# Mutations in a nanobody modelled against a pyridoxamine 5'-phosphate oxidase domain protein

The target was pyridoxamine 5'-phosphate oxidase N-terminal domain-containing protein.

Target sequence: MATDPRNPSDSYLSFWREYHMCTLTTPRPNGTPHVVAVGVTYDPEGGYARVITNKHSRKVANVLAAGPDGARVAVCQVDRRRWATLEGVAHIRTEAEAVADAVARYAERYGRTPAENPDRVVIEIALTRAMGRA

Starting nanobody, numbered sequentially along the chain: EVQLVESGGGLVQPGRSLTLSCAASGFSLGGNVLTWYRQAPGKQRELVAFIWIDLTYYADSVKGRFTISRDNAKNSIYLQMNSLRPEDTALYYCAARKLLRPGSSRSKAYWGQGTQVTVSS

Here is the predicted structure of the unmutated complex.
Amino acid sequence: MATDPRNPSDSYLSFWREYHMCTLTTPRPNGTPHVVAVGVTYDPEGGYARVITNKHSRKVANVLAAGPDGARVAVCQVDRRRWATLEGVAHIRTEAEAVADAVARYAERYGRTPAENPDRVVIEIALTRAMGRA
Amino acid sequence: EVQLVESGGGLVQPGRSLTLSCAASGFSLGGNVLTWYRQAPGKQRELVAFIWIDLTYYADSVKGRFTISRDNAKNSIYLQMNSLRPEDTALYYCAARKLLRPGSSRSKAYWGQGTQVTVSS
């Protein structure tokens, strides 16, 4: 079931382009999992997944708390018997260009452009593993 | 030369307060993730609090009692510790790091040497 996240099958990639809300799991500082609903965009050519969020959120604090090597995280989506998980190492991007790119990718997947938010940051996940059945 | 120097530790009775300071030299604190850690003998190092720009975070064990702050003009960060308990006894360290793009081979983090806090009757 594990595949190279830079070389997904057509059906795996298509599943990530369909409208599905996902989960994001980040580690709390004590090692316990924090899991919340998020939108995700998958960029196999770059080797990333991206989550746009507010800098004040728990998921951002969890990633920052993991330190300079980044946080080990996972995103998952499920549609009945189909499921897909992307795993990787997350860092926070704040650069205007990175945020604008992530917002554009989000709008493409979810069919709407988020309202302007000066507190928006990107959880950028350097992907290490892709799994699923799509 | 880059340095972080902690001060303000000591021996205090339970319920009292201390303010720890961490002075940075050789670099600007702006934009860095600024963190206080602590380590008690025989235990693993524990994140206590961090500040990044206007985002603050506190470990559950200290939330409501400790406050992290910074003064960019003095290039310093502070940890105000109120209502101290014996379990707060530890060597307290400050650290500073820049956010780095994923895939960087080595991130720079600067560490202080620590200041001892002992809370005892």
């Amino acid at each position: 079931m594990a595949t190279d996240p830079r070389n997904p099958s057509d059906s795996y990639l298509s599943f990530w382009r369909e409208y599905h809300m996902c989960t994001l799991t980040t580690p709390r500082p004590n090692g316990t999992p924090h899991v919340v609903a998020v939108g995700v965009t998958y960029d196999p050519e770059g080797g990333y997944a991206r989550v746009i969020t507010n800098k004040h959120s728990r998921k951002v604090a969890n990633v920052l708390a993991a330190g300079p090597d980044g946080a080990r995280v996972a995103v998952c989506q499920v549609d009945r018997r189909r499921w897909a998980t992307l795993e990787g190492v997350a860092h926070i991007r704040t650069e205007a260009e990175a945020v604008a790119d992530a917002v554009a990718r989000y709008a493409e997947r979810y069919g709407r452009t988020p309202a302007e938010n000066p507190d928006r940051v990107v959880i950028e996940i350097a992907l290490t593993r892709a799994m699923g059945r799509a | 030369e880059v340095q972080l120097v902690e001060s303000g530790g000591g021996l205090v009775q339970p319920g009292r307060s201390l303010t720890l300071s961490c002075a940075a030299s050789g670099f600007s604190l702006g934009g860095n993730v600024l963190t206080w850690y602590r380590q008690a003998p025989g235990k693993q190092r524990e994140l206590v609090a961090f500040i990044w720009i206007d985002l603050t975070y506190y470990a559950d064990s200290v939330k409501g009692r400790f406050t992290i702050s910074r003064d960019n003009a003095k290039n310093s960060i502070y940890l105000q510790m109120n209502s101290l308990r014996p379990e707060d006894t530890a060597l307290y360290y400050c650290a500073a790091r820049k956010l780095l793009r994923p895939g960087s081979s080595r991130s720079k983090a600067y560490w202080g040497q620590g200041t001892q806090v002992t809370v005892s009757s």

All structures and effects described here came from computational prediction of the interface, and none was checked by experiment.

1. Methionine in place of the binder's Phe50, with proline in place of Trp52, was predicted to diminish binding severely. The two CDR2 rings had shared target Leu64, with Phe50 also covering target Ala61 and Ala65, and Trp52 reaching target Lys55 and Thr94. The variant could not be placed reliably, plausibly because it had lost broad nonpolar surfaces and proline constrained the backbone.

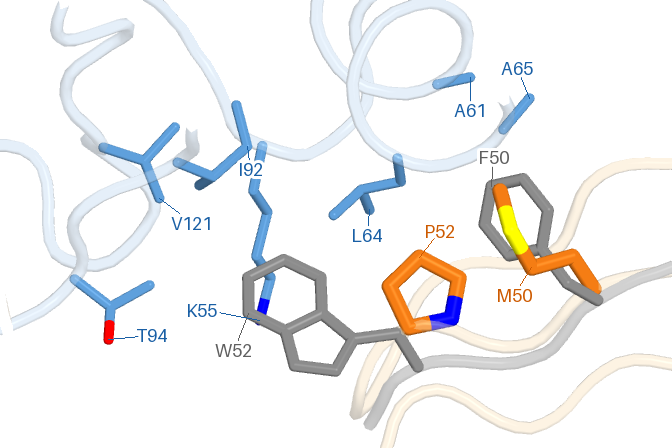
Methionine and proline in place of Phe50 and Trp52, overlaid on the earlier pose near target Lys55, Ala61, Leu64 and Ala65, with old side chains gray, new ones orange and target residues blue. Throughout, dashed lines are the polar contacts of just the one model drawn; the text goes by what most predictions agree on, which may be fewer bonds.

2. With glutamine in place of Asp54 and isoleucine in place of Leu55, predicted affinity was far lower than for the starting design. Asp54 had formed a salt bridge with target Lys55, while binder Leu55 only grazed the surface. No dependable binding mode emerged, perhaps because neutral glutamine cannot sustain an ion pair.

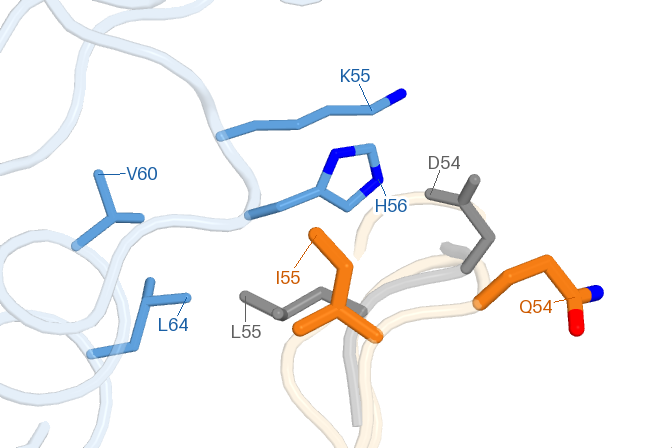
Glutamine and isoleucine in place of Asp54 and Leu55, beside target Lys55, His56, Val60 and Leu64.

3. Glycine in place of Asp54, again with isoleucine in place of Leu55, was predicted to be highly damaging. Glycine removed the carboxylate facing target Lys55 and may have loosened CDR2, but the binder's position was uncertain and the shared isoleucine also remained a suspect.

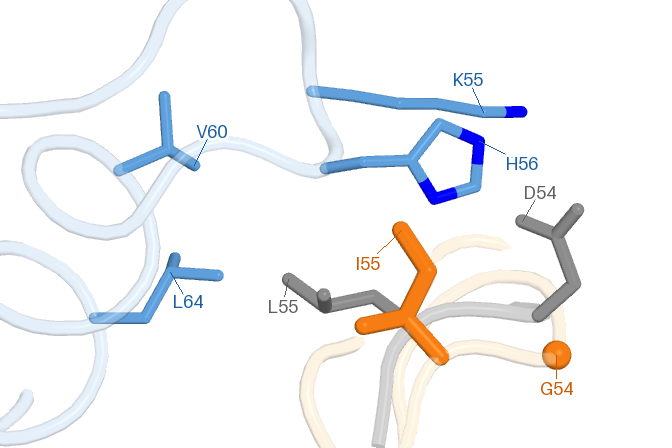
Glycine and isoleucine in place of Asp54 and Leu55, beside target Lys55, His56, Val60 and Leu64.

4. Aspartate in place of Val33 and leucine in place of Arg97 made the modelled interface deteriorate sharply. Arg97, in CDR3, had hydrogen-bonded to the backbone of target Leu64 and rested against target Gly67 and Pro68. A leucine side chain cannot make that bond, and aspartate put a charge where CDR1 had brushed the nonpolar Leu64. Either could explain why no convincing complex formed.

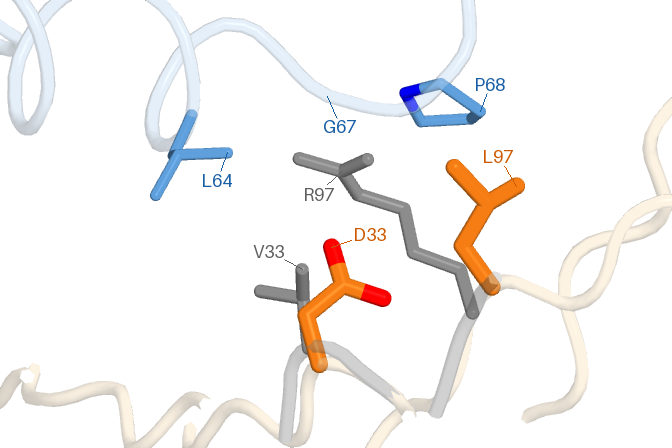
Aspartate and leucine in place of Val33 and Arg97, overlaid on the earlier pose near target Leu64, Gly67 and Pro68.

5. With aspartate in place of Arg97 and isoleucine in place of Leu99, predicted affinity decreased. Both original residues had touched target Leu64, and the new contacts could not be assigned. Aspartate was probably too short, and lacked the donor groups, to take over the backbone hydrogen bond.

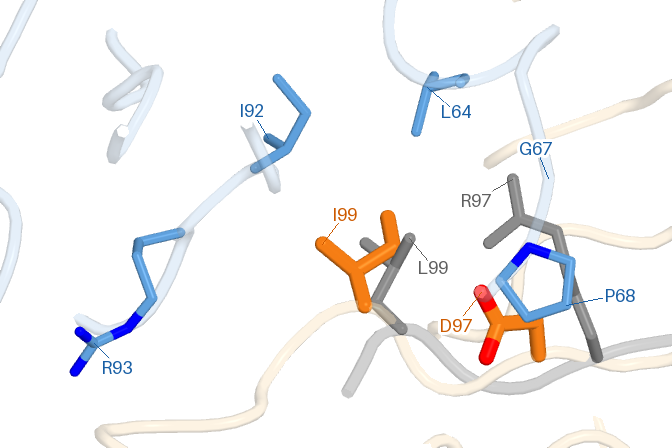
Aspartate and isoleucine in place of Arg97 and Leu99, near target Leu64, Gly67, Pro68 and Ile92.

6. Isoleucine in place of Phe50, together with valine in place of Trp52, lowered predicted affinity greatly and left the binding mode unresolved. Both side chains remained hydrophobic, which suggested that the target helix around Leu64 also required the size or flat shape of at least one ring.

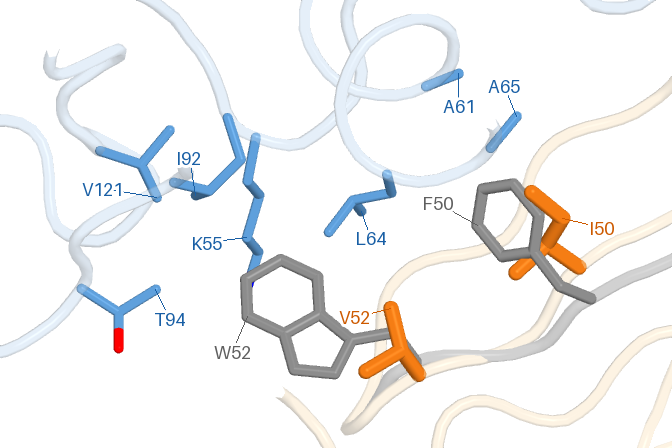
Isoleucine and valine in place of Phe50 and Trp52, near target Lys55, Ala61, Leu64, Ala65 and Thr94.

7. Glutamate in place of Asp54 and lysine in place of Arg97 were predicted to diminish binding greatly. Both charges were conserved, yet the binder found no reliable position. Glutamate's extra length may have misaligned it with target Lys55, or lysine may have fitted less well than arginine's flat guanidinium group along target Leu64, Gly67 and Pro68.

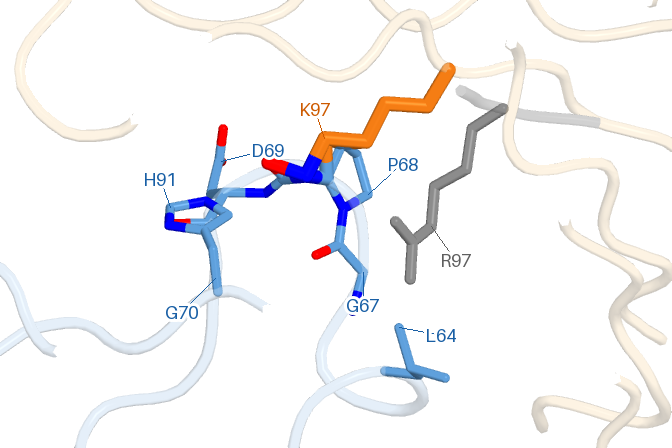
Lysine in place of Arg97, near target Leu64, Gly67 and Pro68.

8. Isoleucine in place of Leu55 and serine in place of Pro102 were predicted to be tolerated, with essentially no change. Ile55 settled against target Lys55 and His56. Ser102 gave up proline's contact with target His91, which binder Leu100 took over. Binder Leu99 lost its packing against target Leu64, and binder Arg101 left the like-charged target Arg93. Gains and losses may have cancelled, and the starting sequence remained the best design so far. The result pointed to the Asp54 mutations as the likelier problem in variants 2 and 3.

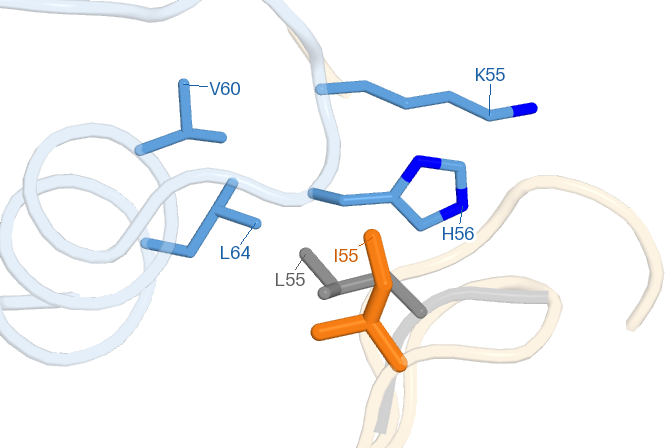
Isoleucine in place of Leu55, beside target Lys55, His56, Val60 and Leu64.

9. For glutamine in place of Tyr57 with phenylalanine in place of Leu99, predicted affinity was much lower. Tyr57, in CDR2, had lain against target Pro29 and Arg58, and Leu99 against target Leu64. Phenylalanine may have crowded that leucine, or glutamine may have offered too little in exchange for the ring, but the model was too uncertain to tell.

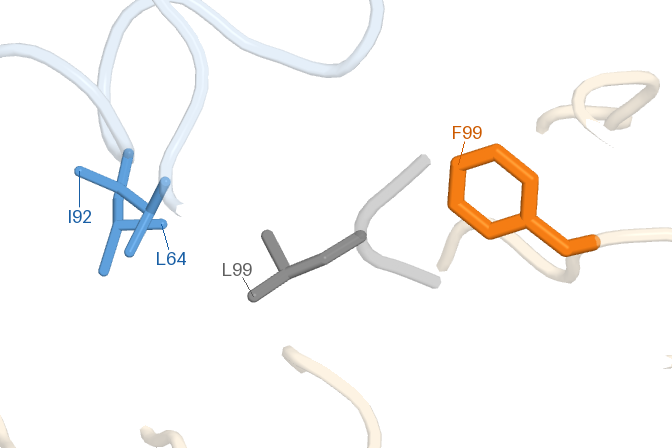
Phenylalanine in place of Leu99, overlaid on the earlier pose near target Leu64 and Ile92.

10. Leucine in place of Ile53 and valine in place of Pro102 were predicted to be very damaging, and yielded no trustworthy complex. Ile53 had only skimmed target Lys55, and Pro102, which met target His91, had been replaceable in variant 8. The contacts did not explain so large a loss.

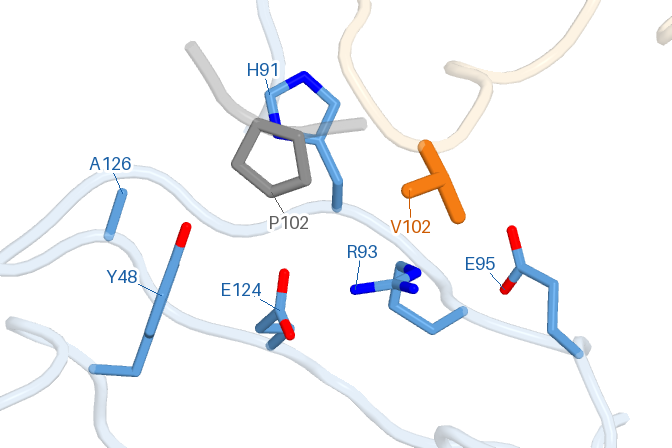
Valine in place of Pro102, overlaid on the earlier pose near target Tyr48, His91 and Arg93.

11. With tryptophan in place of Tyr57 and valine in place of Leu99, the modelled interface deteriorated severely, leaving no well-defined arrangement. The larger ring may have fitted poorly beside target Pro29 and Arg58, while the shorter, branched valine may have altered how CDR3 approached target Leu64.

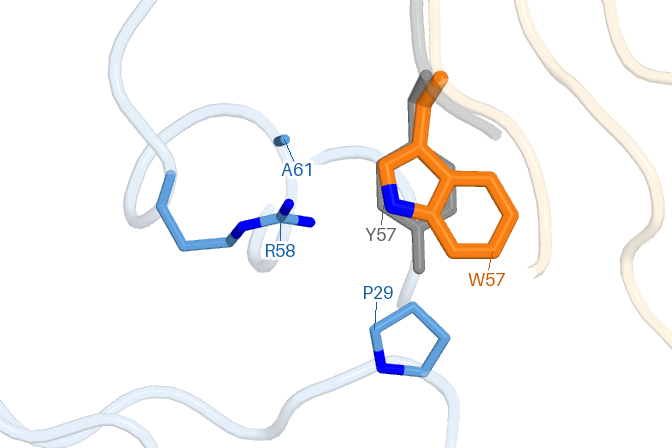
Tryptophan in place of Tyr57, near target Pro29, Arg58 and Ala61.

12. Lysine in place of Val33 and tyrosine in place of Phe50 decreased predicted affinity steeply, and the binder could not be located with confidence. Both mutations added polar groups where the binder had faced the target's nonpolar Ala61, Leu64 and Ala65. Burying a charge or hydroxyl there would probably be costly.

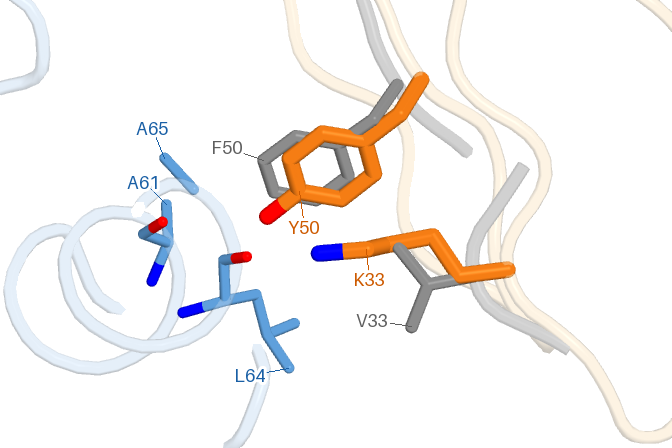
Lysine and tyrosine in place of Val33 and Phe50, overlaid on the earlier pose near target Ala61, Leu64 and Ala65.

13. Aspartate in place of Tyr57 and alanine in place of Ser107 were predicted to boost binding greatly. Where tyrosine had simply leaned on target Pro29 and Arg58, Asp57 formed a salt bridge with the arginine, and the binder's framework Asp60 gained a hydrogen bond to target Asn30. Ala107 touched target Pro68 more lightly than serine had. The ion pair was therefore the likelier cause, although neither mutation was tested alone. Both were carried forward in the best design so far.

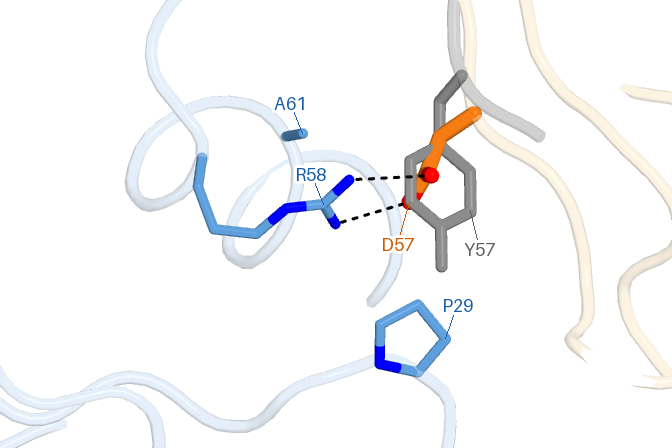
Aspartate in place of Tyr57, near target Pro29, Arg58 and Ala61.

14. On that background, tyrosine in place of Arg97 and valine in place of Lys108 increased predicted affinity. Tyr97 preserved the hydrogen bond to the target's Leu64 backbone and the packing against its Gly67 and Pro68. Position 108 had no consistent contact before or after. Elsewhere in CDR3, Ala107 and Ala109 came to rest on target Pro68, and Leu100 on target His91. Meanwhile, binder Leu99 lost contact with target Leu64 and Ile92, and binder Arg101 lost a hydrogen bond to target Tyr48. The benefit may have come from a better-seated loop, and both mutations were kept.

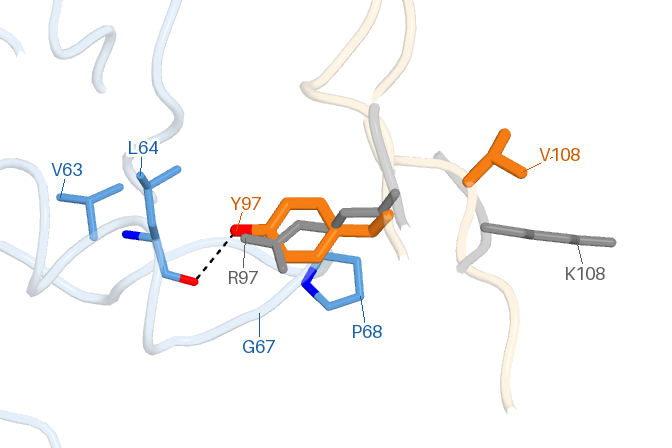
Tyrosine and valine in place of Arg97 and Lys108, with target Val63, Leu64, Gly67 and Pro68.

15. With isoleucine in place of Leu55 and tyrosine in place of Ala109, the modelled interface improved over the best design so far, and both mutations were retained. Leu55 had by then lain against target His56 and Ala61, whereas Ile55 met target Lys55 and His56. Tyr109 extended alanine's contact with target Pro68 to Gly67. Binder Arg101 regained its hydrogen bond to target Tyr48 and packed against it, though close to the positive target Arg93. Three binder contacts disappeared: Asp54's hydrogen bond to target His56, Leu100's packing against target His91 and Arg106's salt bridge with target Asp69. Because Ile55 had appeared in a neutral variant, the new ring was the more plausible contributor, though its effect was not isolated.

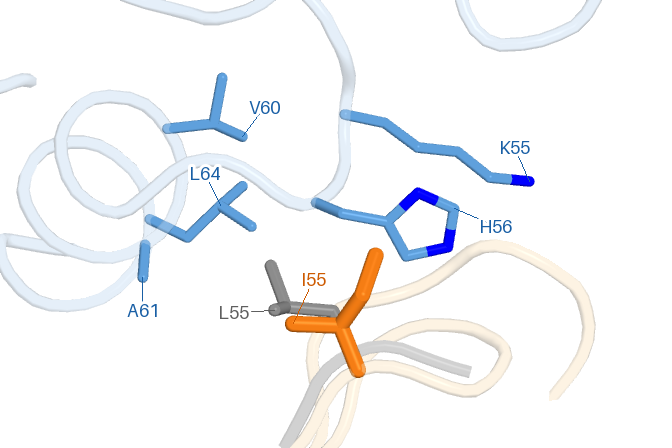
Isoleucine in place of Leu55, beside target Lys55, His56, Ala61 and Leu64.

Variant 15 was the best design overall, with a confidently modelled interface and far higher predicted affinity than the start. It carried Ile55, Asp57, Tyr97, Ala107, Val108 and Tyr109.

Final sequence: EVQLVESGGGLVQPGRSLTLSCAASGFSLGGNVLTWYRQAPGKQRELVAFIWIDITDYADSVKGRFTISRDNAKNSIYLQMNSLRPEDTALYYCAAYKLLRPGSSRAVYYWGQGTQVTVSS

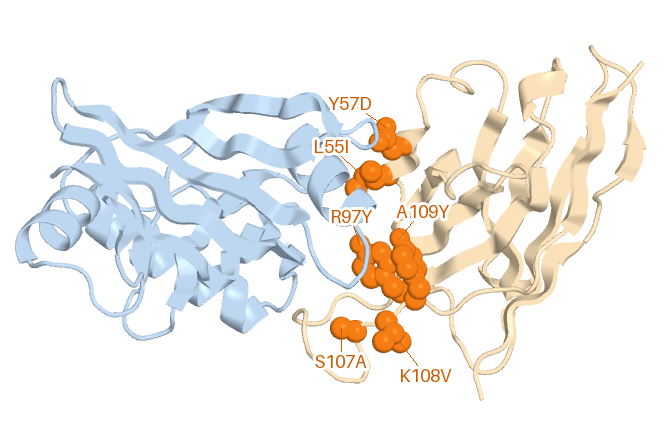
The whole final complex, with the target pale blue, the binder pale orange and side chains that differ from the start as orange spheres.

The predictions favored a nonpolar centre, with binder Leu47 and the aromatic Phe50 and Trp52 covering the target helix at Ala61, Leu64 and Ala65. Around it, they favored an acid at binder position 57 opposite target Arg58, with binder Asp60 bonding to target Asn30. Tyrosines at 97 and 109 suited the target's Gly67 and Pro68 loop, the former also bonding to the Leu64 backbone. At the edges, binder Ile55 met target Lys55 and His56, binder Arg101 paired with target Tyr48 and Glu124, and binder Pro102 rested on target Asp69, Val89 and His91.

Because mutations always came in pairs, the cautions were tentative. The predictions disfavored variants that removed the rings at binder positions 50 and 52, added polar groups at 33 and 50, or put leucine, aspartate or lysine at 97. They also favored leaving the binder's Ile53, Asp54 and Leu99 alone, even though none was among the main contacts of the final interface.